Design review of a minibinder against a bacterial EthD family reductase

The target is an EthD family reductase from bacteria, with the sequence: MRGATVDISTQRTEHLMLKVYILSRRRSDLTHEQYMAHWQNVHAPLFSSQPDTKRYVRRYIQSHLTGDRPEGPVLGDVDGIVQLWFDDIDGFHAFANSPSYRNVIQPDEERFTDPAKCEYFFTTEHVIME

The starting design of the binder is: SIEEYFEFVEKLVKITKELQKKIPGISYNDLFAIFTQALGYYVDGEFEEMYEYLDENVDDEDDREIILELIKEAGADEDFKERFKAFREPQ

Folding the sequences together gives this model.
Amino acid sequence: MRGATVDISTQRTEHLMLKVYILSRRRSDLTHEQYMAHWQNVHAPLFSSQPDTKRYVRRYIQSHLTGDRPEGPVLGDVDGIVQLWFDDIDGFHAFANSPSYRNVIQPDEERFTDPAKCEYFFTTEHVIME
Amino acid sequence: SIEEYFEFVEKLVKITKELQKKIPGISYNDLFAIFTQALGYYVDGEFEEMYEYLDENVDDEDDREIILELIKEAGADEDFKERFKAFREPQ
């Protein structure tokens, strides 16, 4: 029994990834459809192809609104939800200060989003069910 | 202008969707990145780098020729070429 010790707490601490949510809102002079088309068809490939994205971003998911509007819940008014995974906050800062972000990704963000209306959340995931 | 930018971007999107129809084994995102990077080499006169890049990123020779044909069409259009150079360096 002593030869099979598993240190779950150390493993979980070392592998807790940073998940960043961005509640993204479009420029006032674009329609939602124009925002979605640029985000999916232009921003996604620009973002995913960058050397610093490949180095620091472990997963990138775009959550696209389905258009469903059921009665009951309070429905949000964002245009899109960005989900990004990094090893930790240092990885986020390294990416945010990188040439890929500053010279390519950030200028493209400004073409279709309103940065003053995009909200960032820095979280960790606690999986309850799979 | 921002309108001219989006108009040009739509042309890049259309080219990429055309490529995806002809090369369904490569994702839209990869084709967009491959086309724009290779076109970048082409418009800068870096032809050896362009061919090396295509060889490294596209396995099938017929697929490489499809991409190259569209690169040459885009590069022969002086207005498109000038707008593409501005797209790469929006400053």

Every structure and every effect on binding described here is a computed prediction, not a measurement.

The first variant makes two edits to the binder, p.Tyr5His and p.Asn29Thr. Tyr5, in helix 1, lies against the target's His38 and Arg111 and hydrogen bonds to its Asp108 and Arg111. Asn29, in helix 2, rests on the target's Pro45. The variant ranks worse than the starting design, which remains the current lead. Thr29 still meets Pro45, but His5 keeps only the packing against Arg111. The shorter histidine probably cannot span the site as tyrosine does, although a cost from the threonine cannot be excluded.

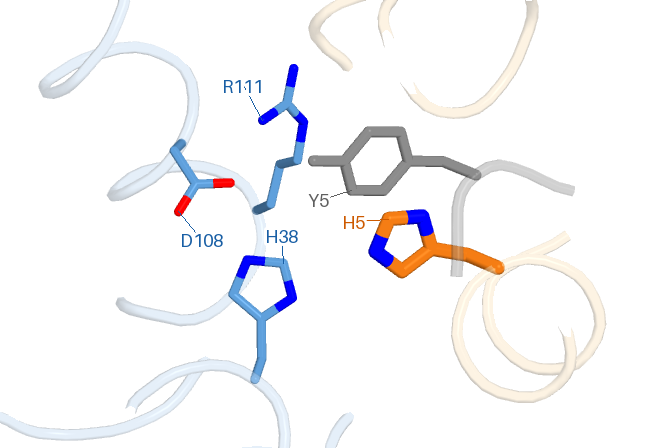
Close-up of p.Tyr5His near the target's His38, Asp108 and Arg111, with the old side chain in gray, the new one in orange and target residues in blue. In every panel, a dashed line is a polar contact in that particular model; some don't hold up in repeat predictions, and the text doesn't count them.

The next variant combines p.Phe6Ala with p.Gln91His. The ring of Phe6, in helix 1, sits against the target's Leu30 and His38, while Gln91, at the binder's C-terminus, has no lasting contact. The pair is predicted to be deleterious and is dropped. The binder can no longer be placed reliably on the target, so new contacts cannot be read. Removing a ring from the interface is a likelier cause than changing the tail, but the two are not tested apart.

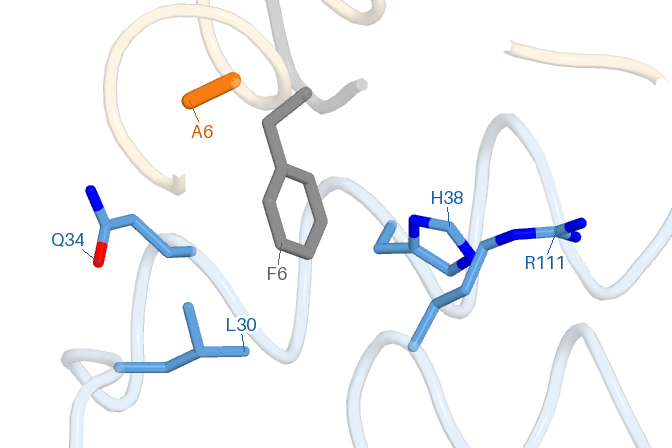
Close-up of p.Phe6Ala with the target's Leu30, Gln34, His38 and Arg111.

Three edits then arrive together: p.Val9Pro, p.Lys17Phe and p.Tyr28Phe. In helix 1, Val9 contacts the target's Val42, and Lys17 only grazes its Asn41. Tyr28, in helix 2, leans on Asn41 and hydrogen bonds to that residue's backbone. This variant ranks far worse than the current lead, and its binding mode is uncertain. Proline lacks the amide hydrogen that a helix needs and may distort helix 1, while phenylalanine lacks the hydroxyl of Tyr28. Any of the three edits could contribute.

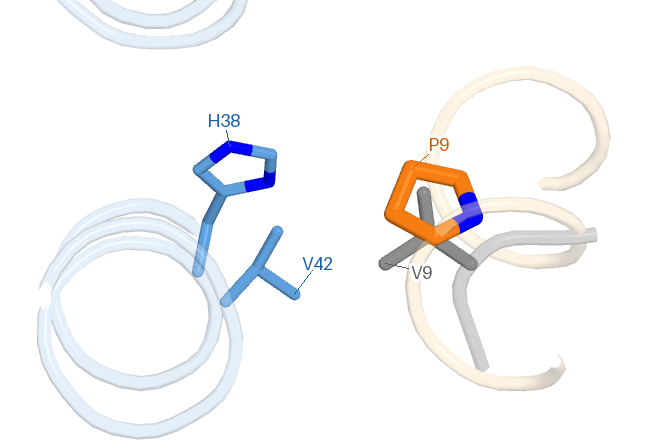
Close-up of p.Val9Pro with the target's His38 and Val42.

The edits p.Phe6Met and p.Tyr28Ile replace the binder ring that meets the target's Leu30 and His38 and the one that meets its Asn41. The predicted effect is strongly deleterious, and no dependable model of the complex emerges. Both replacements are hydrophobic, which suggests that nonpolar character alone is not enough at one or both sites. Neither offers a flat aromatic face, and isoleucine has no side-chain hydrogen bond to give.

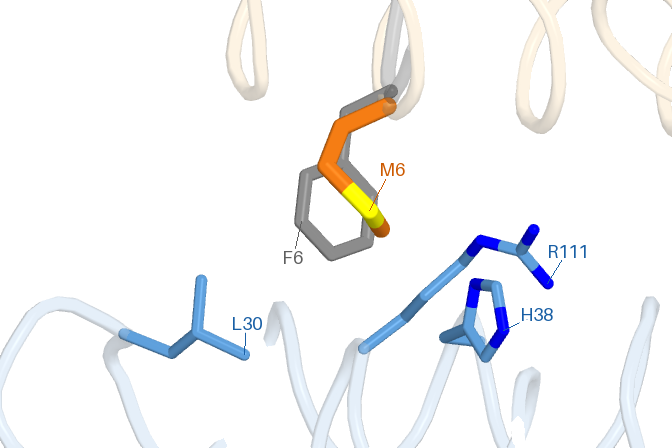
Close-up of p.Phe6Met with the target's Leu30, His38 and Arg111, the variant laid onto the earlier design's pose.

The edit p.Ala38Gly removes a methyl group from a helix 2 position of the binder that has no consistent contact with the target. It is predicted to be neutral, and the current lead stays. Gly38 makes no contact either. Elsewhere, the hydrogen bond from the binder's Tyr5 to the target's Asp108 disappears, a first sign that this bond may matter little.

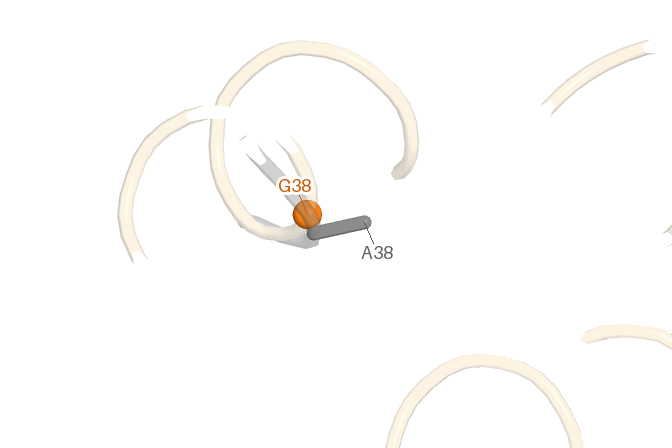
Close-up of p.Ala38Gly, with no target residue near enough to be drawn.

The edit p.Val9Ile adds one carbon to the binder side chain that touches the target's Val42. The variant ranks better and becomes the current lead. Ile9 keeps Val42 and also reaches the target's His38. The likely reason is that isoleucine fills space that valine leaves open, while remaining nonpolar and branched. Nearby, the binder's Ile2 shifts from the target's Arg27 to Asp29 and Leu30, and Tyr5 exchanges its hydrogen bond to Asp108 for one to His38. The bond from Tyr28 to the target's Asn41 backbone is absent in this model, so the gain does not depend on it.

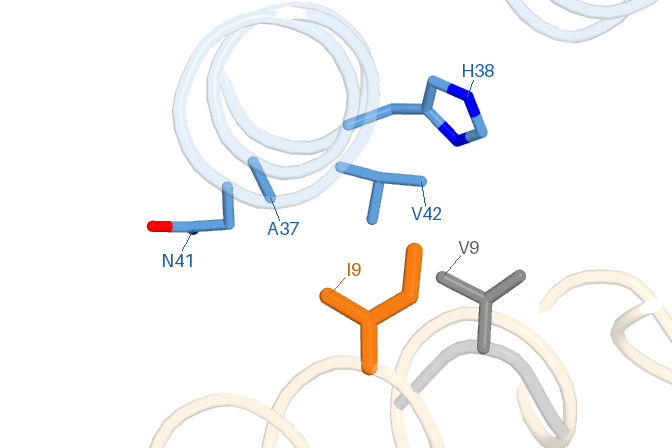
Close-up of p.Val9Ile with the target's Ala37, His38, Asn41 and Val42.

With Ile9 in place, p.Arg83Lys exchanges one positive side chain for another in the binder's helix 5, where Arg83 has no regular partner on the target. The ranking is essentially unchanged, and the edit is not kept. Lys83 also stays clear of the target. Contacts shift elsewhere: the binder's Tyr28 regains its hydrogen bond and Phe32 meets the target's Leu46, while Tyr5 loses its bond to His38. Such rearrangements evidently can occur with no net effect.

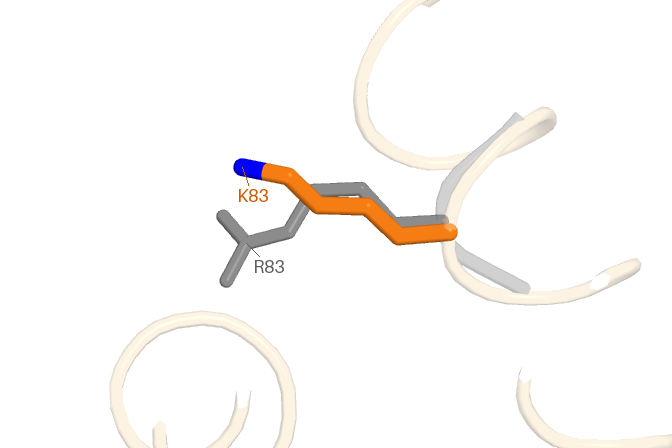
Close-up of p.Arg83Lys, the old binder laid onto the new pose, with no target residue near enough to be drawn.

Next, p.Ile23Leu alters a residue in the loop between the binder's first two helices, also without sustained target contact. It is predicted to be deleterious, so Ile23 stays. Leu23 does not engage the target, and the shifts elsewhere largely resemble those of the neutral p.Arg83Lys variant. The contacts do not explain the result, though the different branching may affect how the binder packs internally.

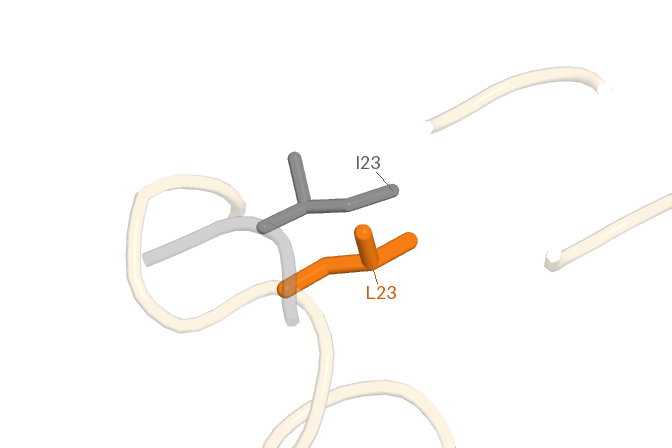
Close-up of p.Ile23Leu, with no target residue near enough to be drawn.

In the current lead, the binder's Asn29 lies against the target's Ala44 and Pro45, and p.Asn29Tyr puts a large ring there. This variant ranks worse and is set aside. Tyr29 touches the same two residues, so its bulk brings no new partner, and the binder's Phe32 gains the target's Leu46 but loses Asn41. Since the variant carrying Thr29 also ranks worse, this spot may suit a compact polar side chain without branching next to the backbone, though that evidence is thin.

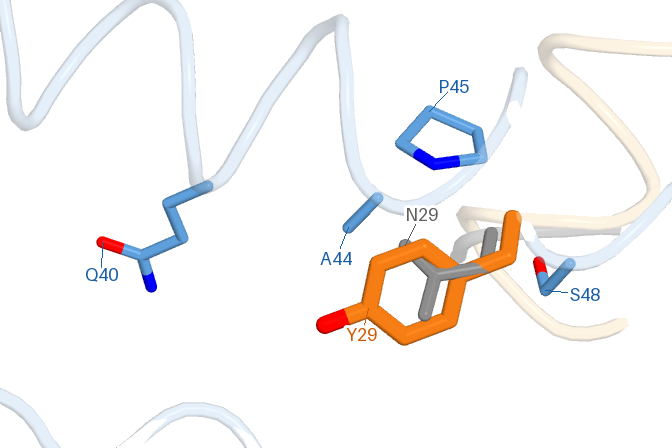
Close-up of p.Asn29Tyr with the target's Gln40, Ala44, Pro45 and Ser48.

Another variant brings together p.Thr16Val in helix 1, p.Gly75Ala in helix 4 and p.Asp79Lys in helix 5. None of the original residues is in regular contact with the target. The combination is predicted to be beneficial, and all three edits pass into the current lead. The new residues also stay off the interface. Elsewhere, the binder's Tyr28 recovers its bond to the target's Asn41, Phe32 meets Leu46 and Phe87 meets Arg111, while Tyr5 loses its hydrogen bonds and Phe6 loses His38. Similar gains appear in the neutral p.Arg83Lys variant, so they hardly account for the result. A steadier binder fold is plausible, because alanine favors helices more than glycine does and lysine more than aspartate, but no single edit can be credited.

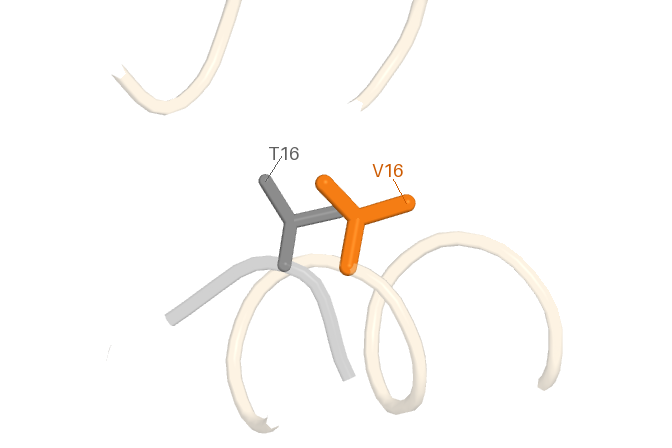
Close-up of p.Thr16Val, with no target residue near enough to be drawn.

The edit p.Tyr5Trp enlarges the binder ring that now packs against the target's His38 and Arg111 without hydrogen bonds. The prediction is that it is deleterious, and tyrosine is retained. Trp5 touches the same two residues, and the binder's Phe87 gains the target's Leu46, so no lost contact explains the decline. With the smaller histidine also found in a poorer variant, the site may simply fit the size and shape of tyrosine best.

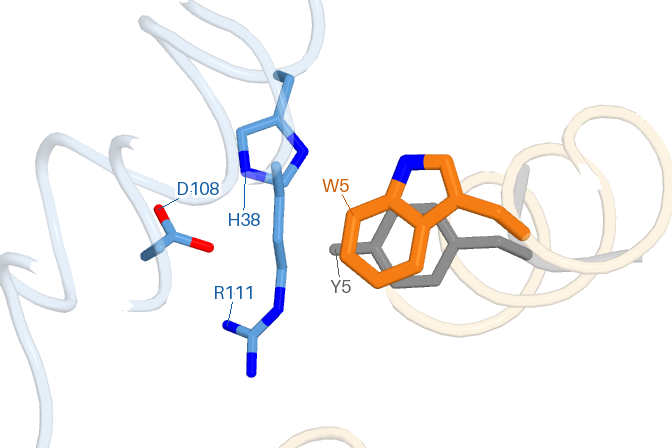
Close-up of p.Tyr5Trp with the target's His38, Asp108 and Arg111.

The edit p.Tyr28Ser shortens the binder residue that rests on the target's Asn41 and hydrogen bonds to its backbone. This single change ranks far worse than the current lead and leaves the binder without a well-defined position on the target. Serine has a hydroxyl, but it is probably too short to reach the same backbone, and it has no ring to pack. The variants with phenylalanine or isoleucine here fare similarly, though they carry other edits. Together these results suggest that the site favors the whole tyrosine side chain.

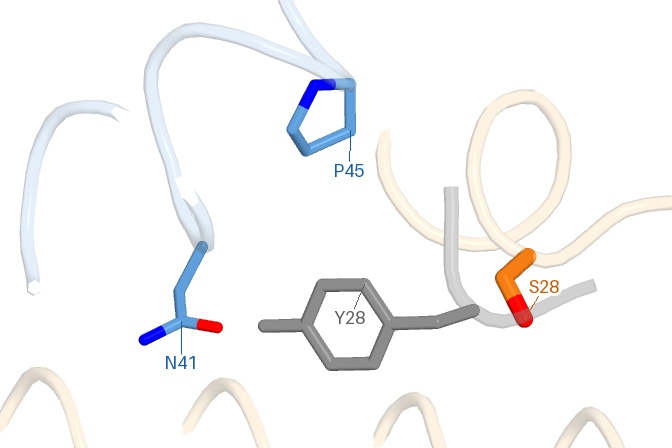
Close-up of p.Tyr28Ser with the target's Asn41 and Pro45.

The edits p.Ile2Thr, p.Phe6Arg and p.Val13Ala all fall on one face of the binder's helix 1. In the current lead, Ile2 contacts the target's Asp29 and Leu30, Phe6 contacts Leu30, and Val13 contacts Asn41. Together they are predicted to be strongly deleterious, and none is kept. Thr2 only brushes Asp29 and Arg6 only brushes the target's Gln34, while Ala13 still reaches Asn41. Neither polar replacement covers Leu30, and losing that hydrophobic packing is the likeliest cause, although the edits cannot be separated.

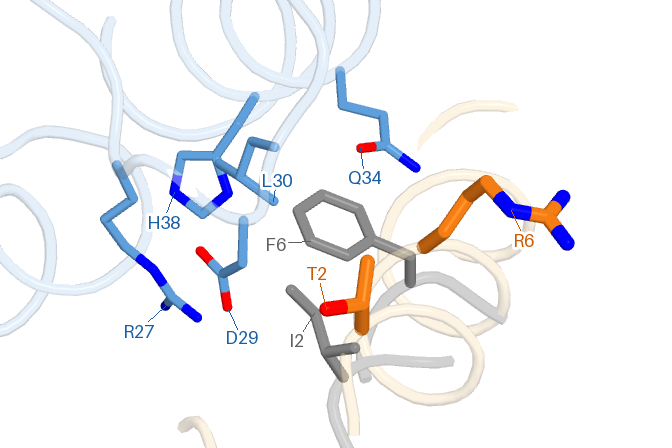
Close-up of p.Phe6Arg and p.Ile2Thr with the target's Arg27, Asp29, Leu30, Gln34 and His38.

A further variant pairs p.Ile2Val with p.Gln37Glu. The binder's Ile2 sits on the target's Asp29 and Leu30, whereas its Gln37, in helix 2, has no persistent contact. The variant ranks better and takes over as the current lead, with both edits. Val2 keeps the same two partners and Glu37 gains none, so the contacts do not show why. Valine is evidently large enough to cover Leu30, but the benefit could come from either its fit or the added negative charge of Glu37.

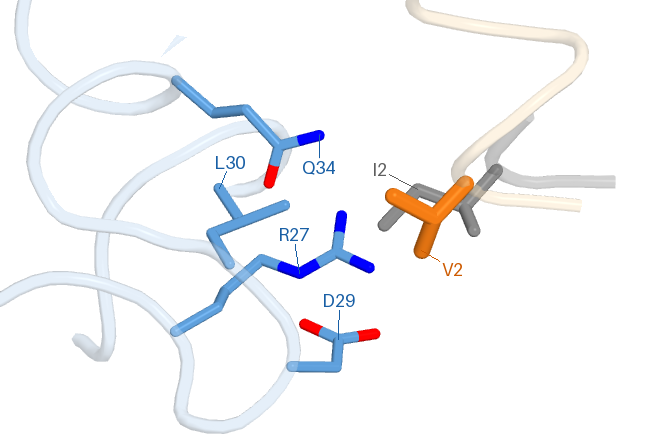
Close-up of p.Ile2Val with the target's Arg27, Asp29, Leu30 and Gln34.

Near the binder's C-terminus, p.Pro90Asp replaces a loop residue that by now makes only glancing contact with the target's Asn103. The edit is predicted to be deleterious, and Pro90 stays. Asp90 does form a salt bridge with the target's Arg111. An exposed ion pair often gains little because both charges must shed water, and removing proline may loosen the tail, so the costs probably outweigh the new interaction.

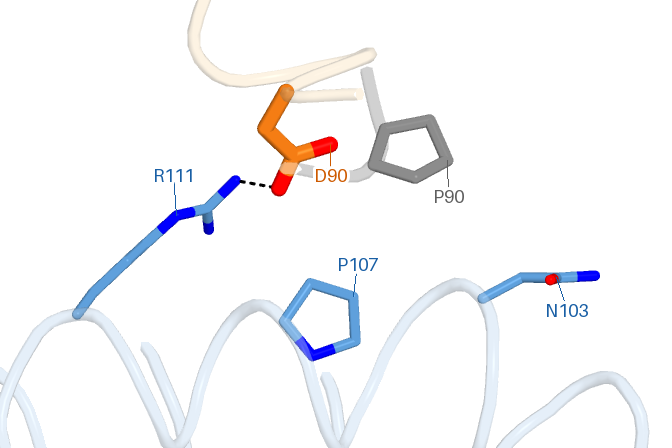
Close-up of p.Pro90Asp with the target's Asn103, Pro107 and Arg111.

Another set of edits comprises p.Val2Thr, p.Phe6Val and p.Phe87Gln. The binder's Val2 touches the target's Asp29 and Leu30, and Phe6 now spans Leu30, Gln34 and His38. Phe87, in helix 5, lies against the target's Val42 and Arg111 and makes a backbone hydrogen bond to Arg111. The variant ranks far worse and is discarded. Thr2 hydrogen bonds to Asp29 but leaves Leu30, and Val6 retains only Gln34. Gln87 keeps both interactions with Arg111 but loses Val42, and the binder's Phe32 loses the target's Leu46. New hydrogen bonds, including one from Tyr5 to His38, apparently cannot offset so much lost nonpolar packing, though each edit's share is unknown.

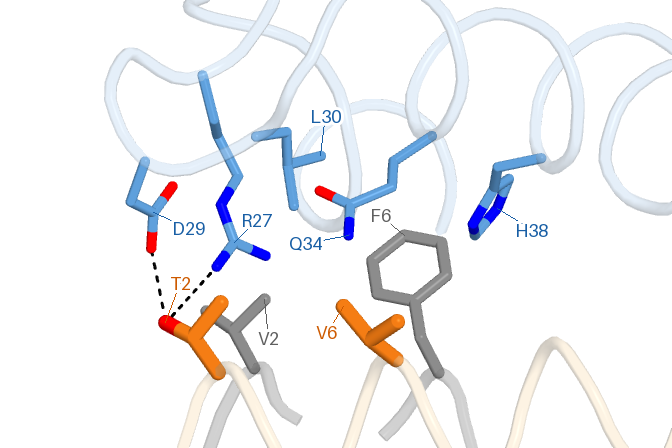
Close-up of p.Val2Thr and p.Phe6Val with the target's Arg27, Asp29, Leu30, Gln34 and His38.

The best design overall carries p.Ile2Val, p.Val9Ile, p.Thr16Val, p.Gln37Glu, p.Gly75Ala and p.Asp79Lys. It ranks far better than the starting design, and its interface is predicted with confidence.

Its sequence is: SVEEYFEFIEKLVKIVKELQKKIPGISYNDLFAIFTEALGYYVDGEFEEMYEYLDENVDDEDDREIILELIKEAAADEKFKERFKAFREPQ

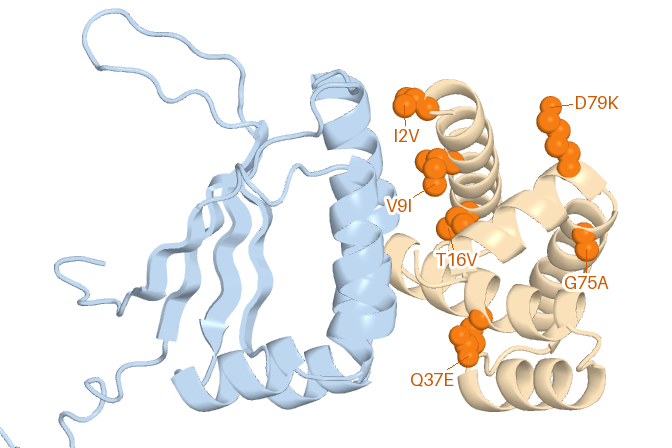
The whole final complex, with the target in pale blue, the binder in pale orange and the side chains that differ from the start as orange spheres.

The predictions favor a binder that covers the target's Leu30, His38, Val42, Pro45 and Leu46 with well-fitted nonpolar and aromatic side chains. On the binder's helix 1, that means a small hydrophobic residue such as valine at position 2 against Leu30, tyrosine at 5 against His38 and Arg111, phenylalanine at 6 across Leu30, Gln34 and His38, and isoleucine at 9 against His38 and Val42, with Val13 resting on Asn41. On helix 2, they favor tyrosine at 28 to pack on the target's Asn41 and bond to its backbone, and a compact asparagine at 29 beside Pro45. The binder's Phe32, never edited, covers Val42, Pro45 and Leu46, and its Phe87 links Val42 to Arg111. The cases for Tyr28 and Ile9 rest on single edits, while those for Val2, Phe6 and Phe87 rest on combined ones.

The predictions weigh against polar residues facing the target's Leu30, replacing the binder's rings at 6, 28 or 87, proline within helix 1, and larger rings at 5 or 29. Edits away from the interface can move the ranking in either direction, and a new hydrogen bond or salt bridge is no assurance of better predicted binding, especially when it replaces close nonpolar packing.